# Nanobody recognition of a Burkholderiales HIRAN domain-containing protein

The target is a HIRAN domain-containing protein from Burkholderiales.

Target sequence, possibly a single domain: MEPAAPAVDASIFTLLGGTTIPDRAAIVRAECREGSRVELRRRDASSSHIDVWLECRPRLPLMRAWKMIGHVPEGTAAALLPLADERSTVIAHGTVRTVYAPTGRNEAVVTVEIRPQTQG

Starting nanobody, numbered sequentially along the chain: EVQLVESGGGLVQAGGSLRLSCAASGSRSSVFVQRWYRQAPGKQRELVASITSRGRTKYVDSVKGRFTISRDNAENTLYLQMNSLKPEDTAVYYCWDFQNGINSDPYWGQGTQVTVSS

Folding the sequences together gives this model.
């Protein structure tokens, strides 16, 4: 029996929505850098929304701390959700490519490169 | 700007076959994923089939084994081969195209009617 070749779809770039909400802008300003890891999570089982969680520096060694900083735009979410396992909360992983988060303001702008989930 | 034009719809008896085409024209970035959706009277638009840039396909359960999505990159044309048609497949079928890039807006075709008589 021949194993299926890994199905590696191209990366997709997107601008995050909702990063200007004060709590999220503060997280972006403090924690979000080019190269930071993000995790795309289904908001809930019936949702058409994908939330973006930022990997933050943990206070304890070897522990990951994740904070939600925004969401994927509606069109991008529509492209990604049907490609993901219906039972998976984690849709995809990504890397922050640009960050603009000025001190003292809630103008947080983040773009990410998303790698769709590959083979199981 | 991309324009999508469907064709191949029509009236067919149950058990019959149709092939829908969706021709793309205009400036295009790299395609990320293409799909067929359908909308029956009084119902919400539903996903029928997807094909990714690498050729991975996915189908709604009700059409698995009967419908096949495919793409001809040289002709910029997306296809839906529909076999063993049932009256429940009656709907307006729309092609849908999402391109890789910062632009997050998908493109929709105008739709083509498929009517399956019993």
């Amino acid at each position: 029996m021949e194993p299926a070749a890994p199905a590696v779809d191209a990366s997709i770039f997107t601008l995050l929505g909702g990063t200007t909400i004060p709590d999220r802008a503060a997280i972006v300003r403090a924690e979000c850098r080019e190269g930071s890891r993000v995790e795309l999570r289904r908001r809930d089982a019936s949702s058409s929304h994908i939330d973006v969680w930022l990997e933050c520096r943990p206070r304890l060694p070897l522990m990951r701390a994740w904070k939600m900083i925004g969401h994927v735009p509606e069109g991008t979410a529509a492209a990604l959700l049907p490609l993901a396992d219906e039972r998976s909360t984690v849709i995809a992983h990504g890397t922050v490519r640009t960050v603009y988060a000025p001190t003292g303001r809630n103008e947080a702008v983040v773009t990410v490169e998303i790698r769709p989930q590959t083979q199981g | 700007e991309v324009q999508l034009v469907e064709s191949g719809g029509g009236l067919v008896q149950a058990g019959g076959s149709l092939r829908l085409s969706c021709a793309a024209s205009g400036s295009r970035s790299s395609v990320f994923v293409q799909r067929w959706y359908r909308q029956a009277p009084g119902k919400q638009r539903e996903l029928v089939a997807s094909i990714t840039s690498r050729g991975r396909t996915k189908y709604v359960d009700s059409v698995k084994g009967r419908f096949t999505i495919s793409r001809d990159n040289a002709e910029n044309t997306l296809y839906l081969q529909m076999n063993s048609l049932k009256p429940e497949d009656t709907a307006v079928y729309y092609c849908w195209d999402f391109q890789n890039g910062i632009n997050s807006d998908p493109y929709w075709g105008q739709g083509t009617q498929v009517t399956v008589s019993s």

All structures and binding effects described here are computed, not measured.

## Trial 1: F32Y+R56K

The nanobody's Phe32, in CDR1, lies against a nonpolar patch formed by target Ile12, Ala79, Leu80, Leu83 and Pro116. Its Arg56, in CDR2, forms a salt bridge with target Asp9. Replacing them with tyrosine and lysine is predicted to diminish binding, so the starting design is kept. The variant cannot be placed confidently on the target, which leaves its contacts unknown. One possible cost is burying a hydroxyl among nonpolar groups.

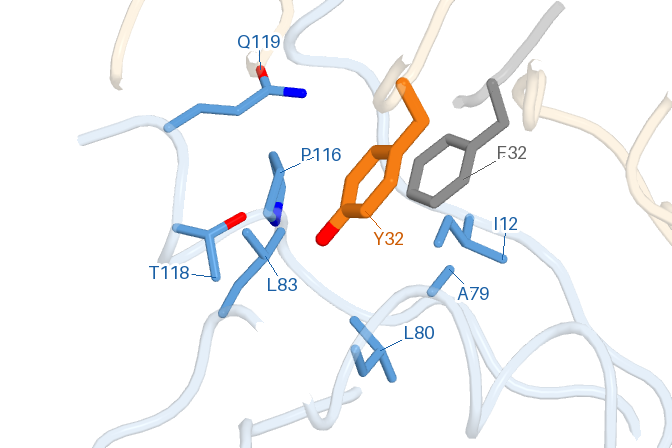
F32Y, with the old side chain gray and the new one orange, appears beside target Ile12, Ala79 and Leu83 in blue. Only one of the repeated predictions is pictured each time, with dashes for its possible hydrogen bonds; only those that persist from model to model count as bonds in the text.

## Trial 2: F32Y+R56A

Tyrosine again replaces binder Phe32 on the nonpolar patch, while Arg56, the partner of target Asp9, becomes alanine. The pair is predicted to destabilize the complex relative to the start. No reliable arrangement emerges, but alanine cannot form a salt bridge, which may contribute.

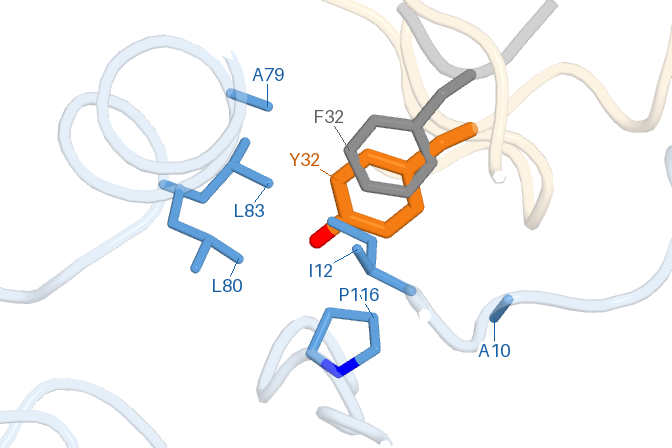
F32Y is shown with target Ile12, Leu80 and Pro116.

## Trial 3: R56K+N103D

Lysine replaces binder Arg56 opposite target Asp9, and aspartate replaces CDR3's Asn103, which has no steady target contact. The modelled interface deteriorates, and the starting design stays. The variant's placement is uncertain. Lysine keeps the charge, so arginine's broad, hydrogen-bonding guanidinium group may matter, although the added acid could equally be responsible.

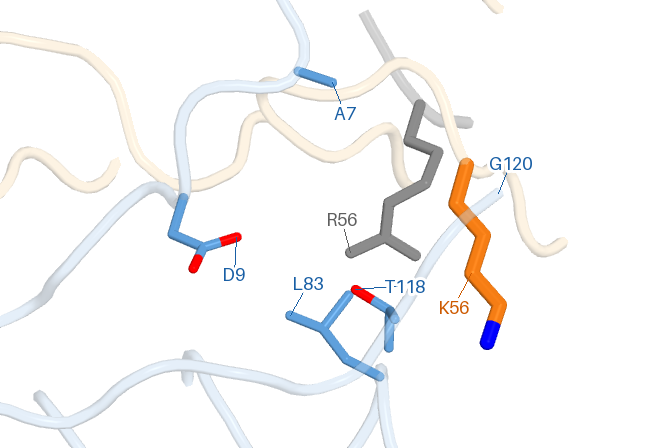
R56K is shown with target Asp9 and Leu83.

## Trial 4: F32R+F98W

Binder Phe32 shares target Ile12 and Ala79 with CDR3's Phe98, which also covers target Gly75 and Thr76 on a helix. Arginine and tryptophan in their places are predicted to diminish binding and are dropped. The new contacts are unresolved. A charge on a nonpolar patch and a larger ring against the helix are both plausible liabilities.

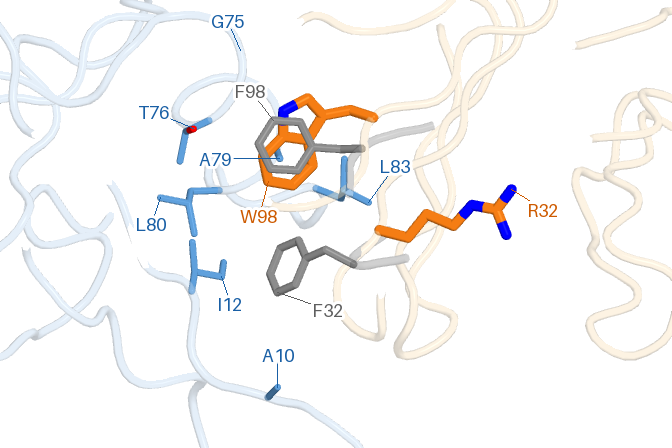
F32R+F98W appears with target Ile12, Gly75, Thr76 and Ala79.

## Trial 5: Q34T+S104A

Gln34 in CDR1 has no lasting target contact, and Ser104 in CDR3 only grazes target Gly75 and Thr76. With threonine and alanine there, the modelled interface deteriorates from that of the start. The variant finds no dependable position, and the original contacts do not explain why.

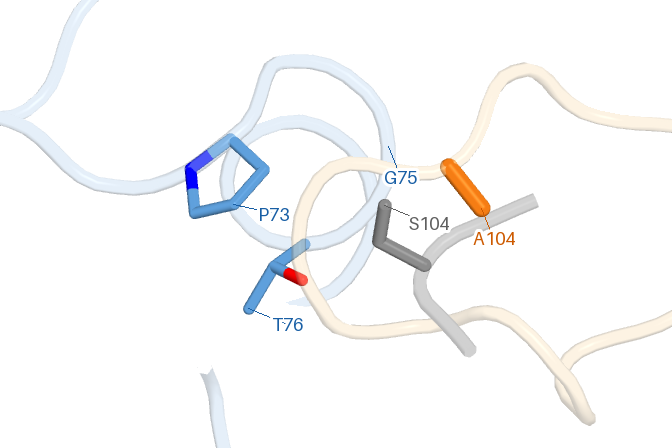
S104A is overlaid on the earlier design's pose, with target Pro73, Gly75 and Thr76.

## Trial 6: V33Y+R56H

Val33 in CDR1 rests against target Ala79, while binder Arg56 pairs with target Asp9. Tyrosine and histidine are predicted to destabilize the complex, and neither is kept. The geometry is uncertain, but tyrosine may crowd the helix, and mostly neutral histidine is probably a poor substitute in a salt bridge.

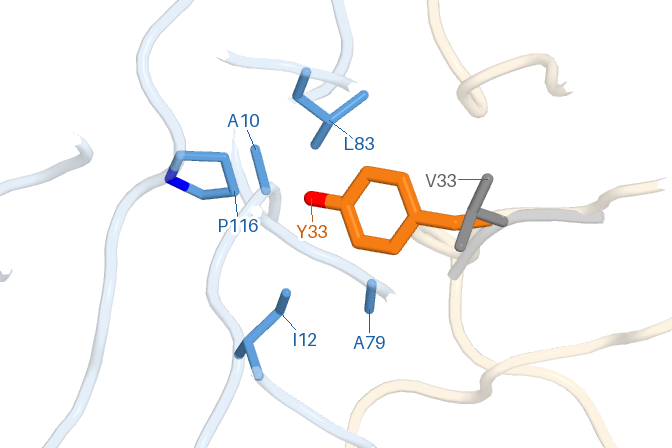
V33Y is shown with target Ile12, Ala79 and Leu83.

## Trial 7: R54L+N100L

Arg54 in CDR2 hydrogen-bonds to the target backbone at Val8 and touches the adjacent Asp9. Asn100 in CDR3 does likewise at target Ser11 and Ile12. Changing both to leucine is predicted to diminish binding relative to the start. No trustworthy complex results, perhaps because leucine side chains cannot form hydrogen bonds.

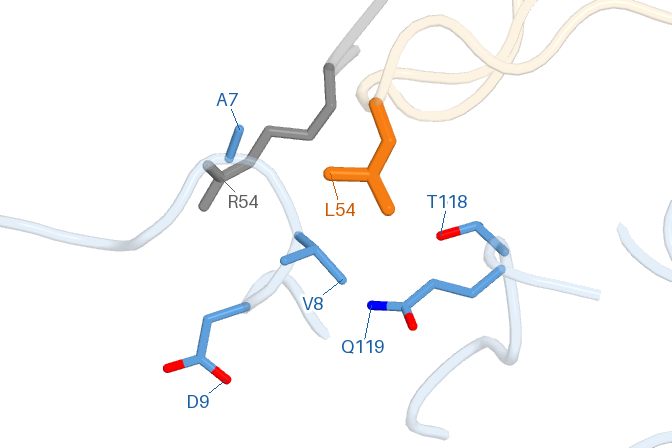
R54L is shown with target Val8 and Asp9.

## Trial 8: V33A+S104R

Binder Val33, against target Ala79, shrinks to alanine, while Ser104, at the edge of target Gly75 and Thr76, becomes arginine. The modelled interface deteriorates, so the start remains the best design so far. Without a confident placement, lost packing and added bulk or charge cannot be told apart as causes.

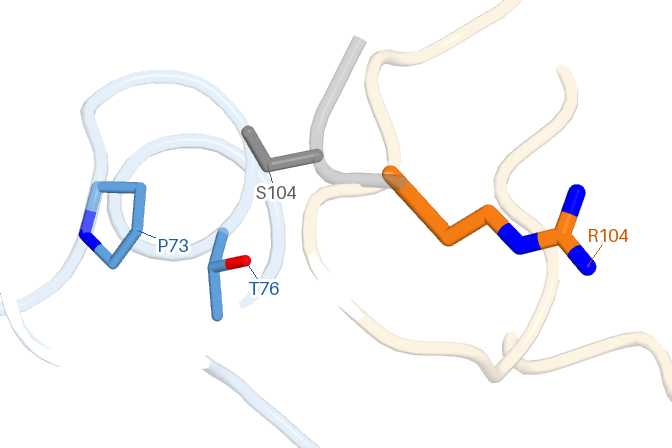
S104R is shown with target Pro73 and Thr76.

## Trial 9: V33A+R35N

Alanine again replaces binder Val33 beside target Ala79. Asparagine replaces CDR1's Arg35, which hydrogen-bonds to the backbone of target Ala78 and Ala79 and leans on target Pro82. The pair is predicted to boost binding greatly and is carried forward.

Both new side chains make only glancing contact, Ala33 with target Ala79 and Asn35 with target Ala78. Elsewhere, binder Ser50 and Lys58 gain packing against target Pro82, and binder Arg56 against target Leu83. Lys58 loses its hydrogen bond to the Pro82 backbone, and binder Phe32 leaves target Leu80. Shorter CDR1 side chains may let the helix settle against CDR2. Since V33A also appears in trial 8, R35N is a tempting explanation, but neither replacement is tested alone.

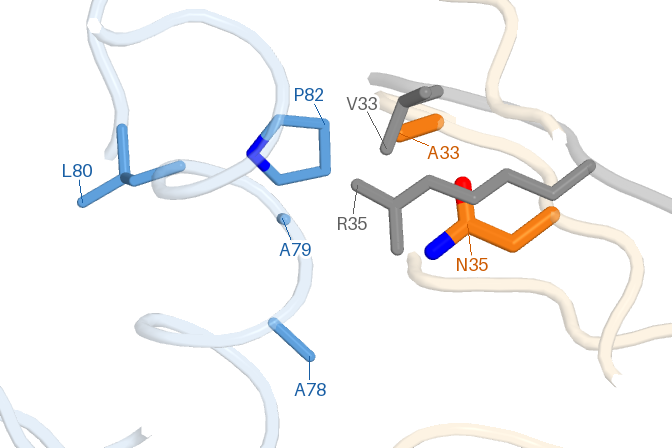
V33A+R35N appears with target Ala78, Ala79 and Pro82.

## Trial 10: F32L+G55S

Binder Phe32 now touches target Ile12, Ala79, Leu83 and Pro116, while CDR2's Gly55 has no steady partner. Leucine and serine are predicted to destabilize the complex severely, so the trial 9 design stands. The variant's contacts cannot be assigned. Leucine may cover the patch less fully than a ring, or serine may restrict the loop's shape.

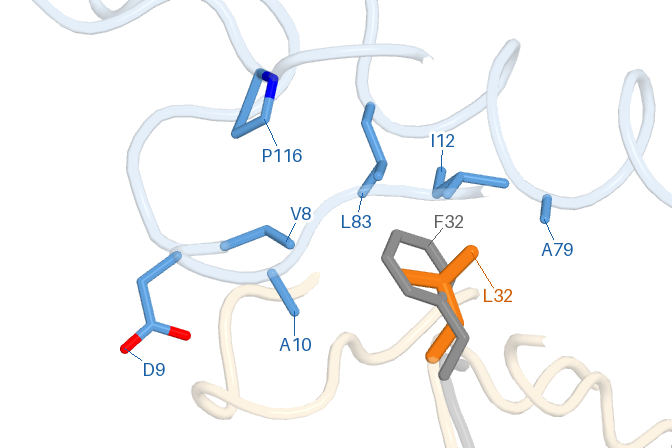
F32L is shown with target Ile12, Ala79, Leu83 and Pro116.

## Trial 11: S30N+K58T

Ser30 in CDR1 makes no persistent target contact, and Lys58 in CDR2 lies against target Pro82. Asparagine and threonine are predicted to stabilize the complex, and both join the best design so far.

Asn30 likewise lacks a steady partner. Thr58 keeps the packing against target Pro82 and adds a hydrogen bond to its backbone, while binder Arg56 gains one to the backbone of target Leu83. A short hydroxyl-bearing side chain plausibly suits this exposed helix backbone, although a contribution from Asn30 cannot be excluded.

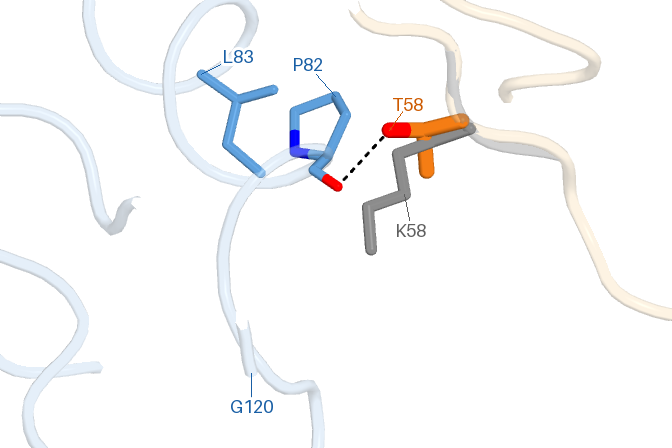
K58T is shown with target Pro82 and Leu83.

## Trial 12: N35E+F98I

Binder Asn35 brushes target Ala78, and binder Phe98 covers target Ile12, Gly75, Thr76 and Ala79. With glutamate and isoleucine, the modelled interface deteriorates sharply, and the trial 11 design is retained. No convincing arrangement is found. Glutamate may lack a countercharge here, and branched isoleucine may fit the helix less well than a flat ring.

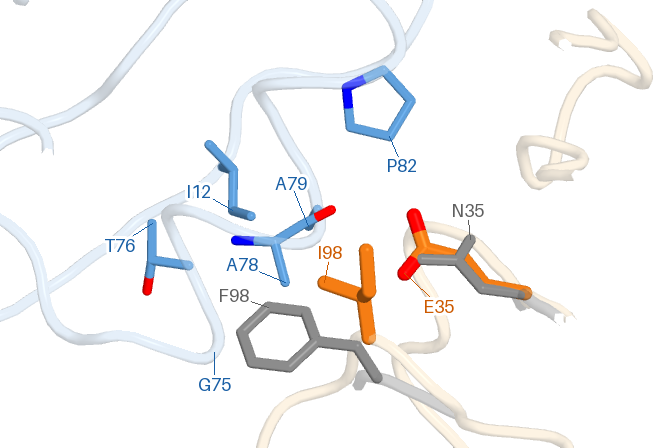
N35E+F98I is overlaid on the earlier design's pose, with target Ile12, Gly75, Ala78 and Ala79.

## Trial 13: R56K+I102F

Binder Arg56 now bridges to target Asp9 and hydrogen-bonds to the target backbone at Leu83 and Gln117. CDR3's Ile102 contacts target strand residues Phe13, Thr14, Leu15 and Thr111, sharing a backbone-to-backbone hydrogen bond with Leu15. Lysine and phenylalanine are predicted to diminish binding greatly and are discarded. The variant's position is unreliable. Lysine probably cannot span arginine's network, and the ring may disturb the strand contact.

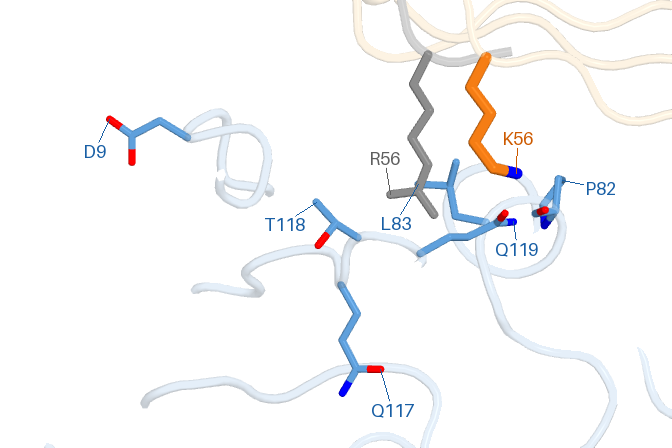
R56K is shown with target Asp9, Leu83 and Gln117.

## Trial 14: R54T+N100S

Binder Arg54 hydrogen-bonds to the target backbone at Val8, and binder Asn100 now does so at Ser11 and Phe13. Compared with the best design so far, threonine and serine are predicted to destabilize the complex markedly. Their contacts remain undetermined. Both are polar, but they may be too short to reach the same partners.

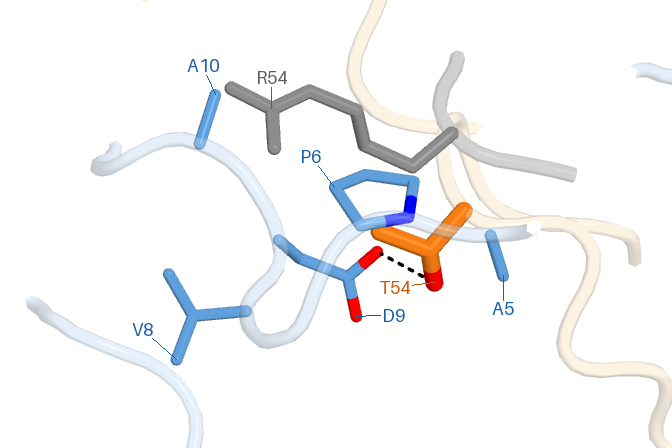
R54T is shown with target Val8, Asp9 and Ala10.

## Trial 15: F32A+N100L

Alanine replaces binder Phe32 on the nonpolar patch, and leucine replaces Asn100 beside target Ser11, Ile12 and Phe13. The modelled interface deteriorates greatly, and the pair is dropped. No placement is secure, but losing the ring's surface and the amide's hydrogen bonds could weaken the hold around target Ile12.

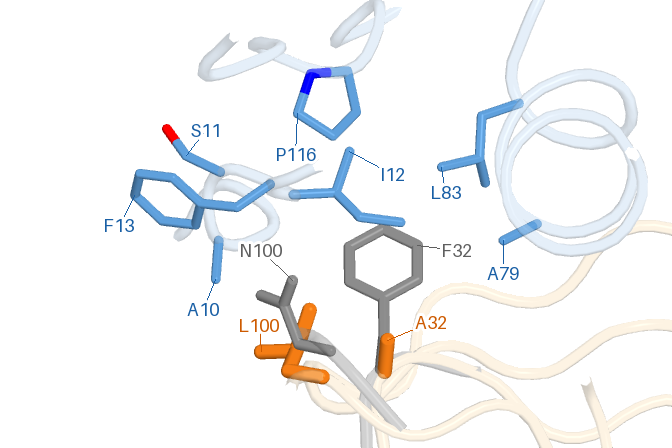
F32A+N100L is overlaid on the earlier design's pose, with target Ser11, Ile12, Phe13 and Leu83.

## Trial 16: R56S+N100G

Binder Arg56 links target Asp9, Leu83 and Gln117, while binder Asn100 links target Ser11 and Phe13. Cutting them back to serine and glycine is predicted to diminish binding steeply, leaving the best design so far unchanged. The complex is poorly defined, plausibly because neither small residue can reproduce those polar links.

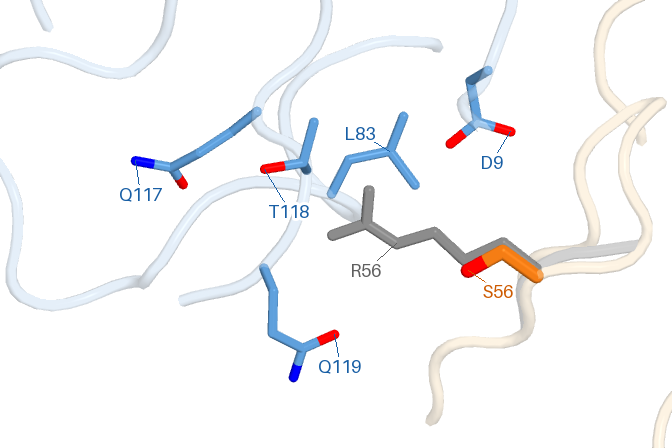
R56S is overlaid on the earlier design's pose, with target Asp9, Leu83 and Gln117.

## Trial 17: T58K+I102F

Binder Thr58, hydrogen-bonded to target Pro82, reverts to lysine, and Ile102, paired with target Leu15, becomes phenylalanine. These replacements are predicted to destabilize the complex and are not kept.

Lys58 touches target Pro82 and Leu83 without the hydrogen bond. Phe102 keeps target Phe13, Thr14 and Thr111 but loses both packing and backbone pairing with Leu15. Binder Arg56 also loses its packing against target Asp9 and its hydrogen bond to target Leu83. The lost hydrogen bonds are a likely cost, though it cannot be divided between the replacements.

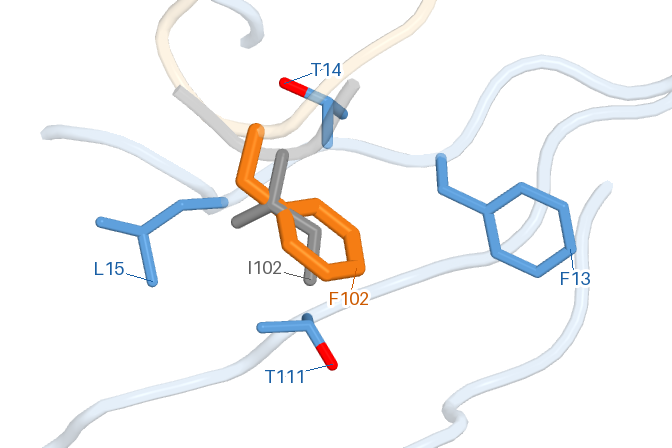
I102F is shown with target Phe13, Thr14, Leu15 and Thr111.

## Trial 18: F32L+G101F

Leucine replaces binder Phe32 on the nonpolar patch, and phenylalanine replaces CDR3's Gly101, which skims target Phe13. The modelled interface deteriorates severely against the best design so far. The new contacts are unknown. F32L, shared with trial 10, is a suspect, but a bulky residue at 101 could also distort CDR3.

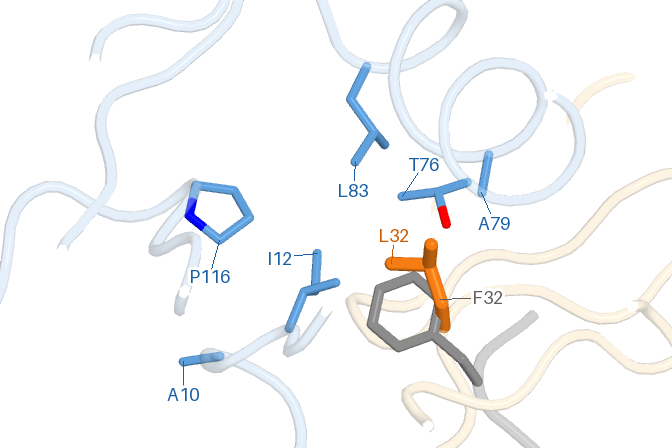
F32L is shown with target Ile12, Thr76, Ala79 and Leu83.

## The final design and what the target favors

The best design overall comes from trial 11 and carries S30N+V33A+R35N+K58T. Together these replacements are predicted to boost binding greatly over the start, with moderate confidence in the modelled interface.

Final sequence: EVQLVESGGGLVQAGGSLRLSCAASGSRSNVFAQNWYRQAPGKQRELVASITSRGRTTYVDSVKGRFTISRDNAENTLYLQMNSLKPEDTAVYYCWDFQNGINSDPYWGQGTQVTVSS

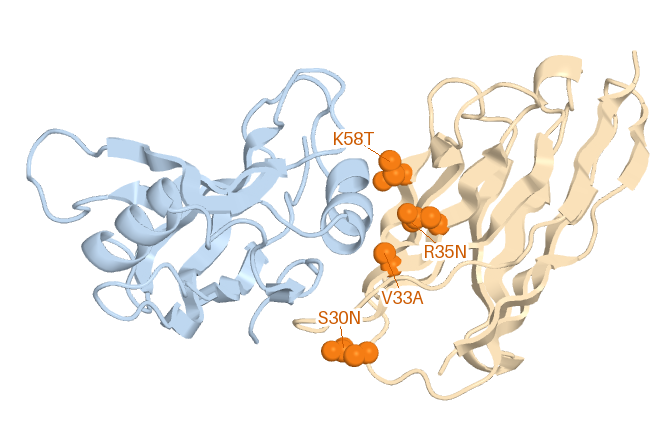
The final complex shows the target in pale blue, the binder in pale orange and the side chains that differ from the start as orange spheres.

The predictions favor phenylalanine at binder positions 32 and 98, over the surface around target Ile12 and Ala79, with binder Trp96 alongside. They favor Arg54 and Arg56 around target Asp9, and Asn100 and Ile102 along the target segment from Ser11 to Leu15. Many of the hydrogen bonds go to the target's backbone, so reach and geometry appear important. Facing the helix, the favored combination is compact: Ala33, a neutral Asn35, and Thr58 bonded to target Pro82.

Because the replacements come in pairs, each positional preference is an inference. With that limit, the predictions argue against exchanging either phenylalanine, replacing the CDR2 arginines (even with lysine at 56), removing the amide at 100, or putting a bulky ring at 101 or 102.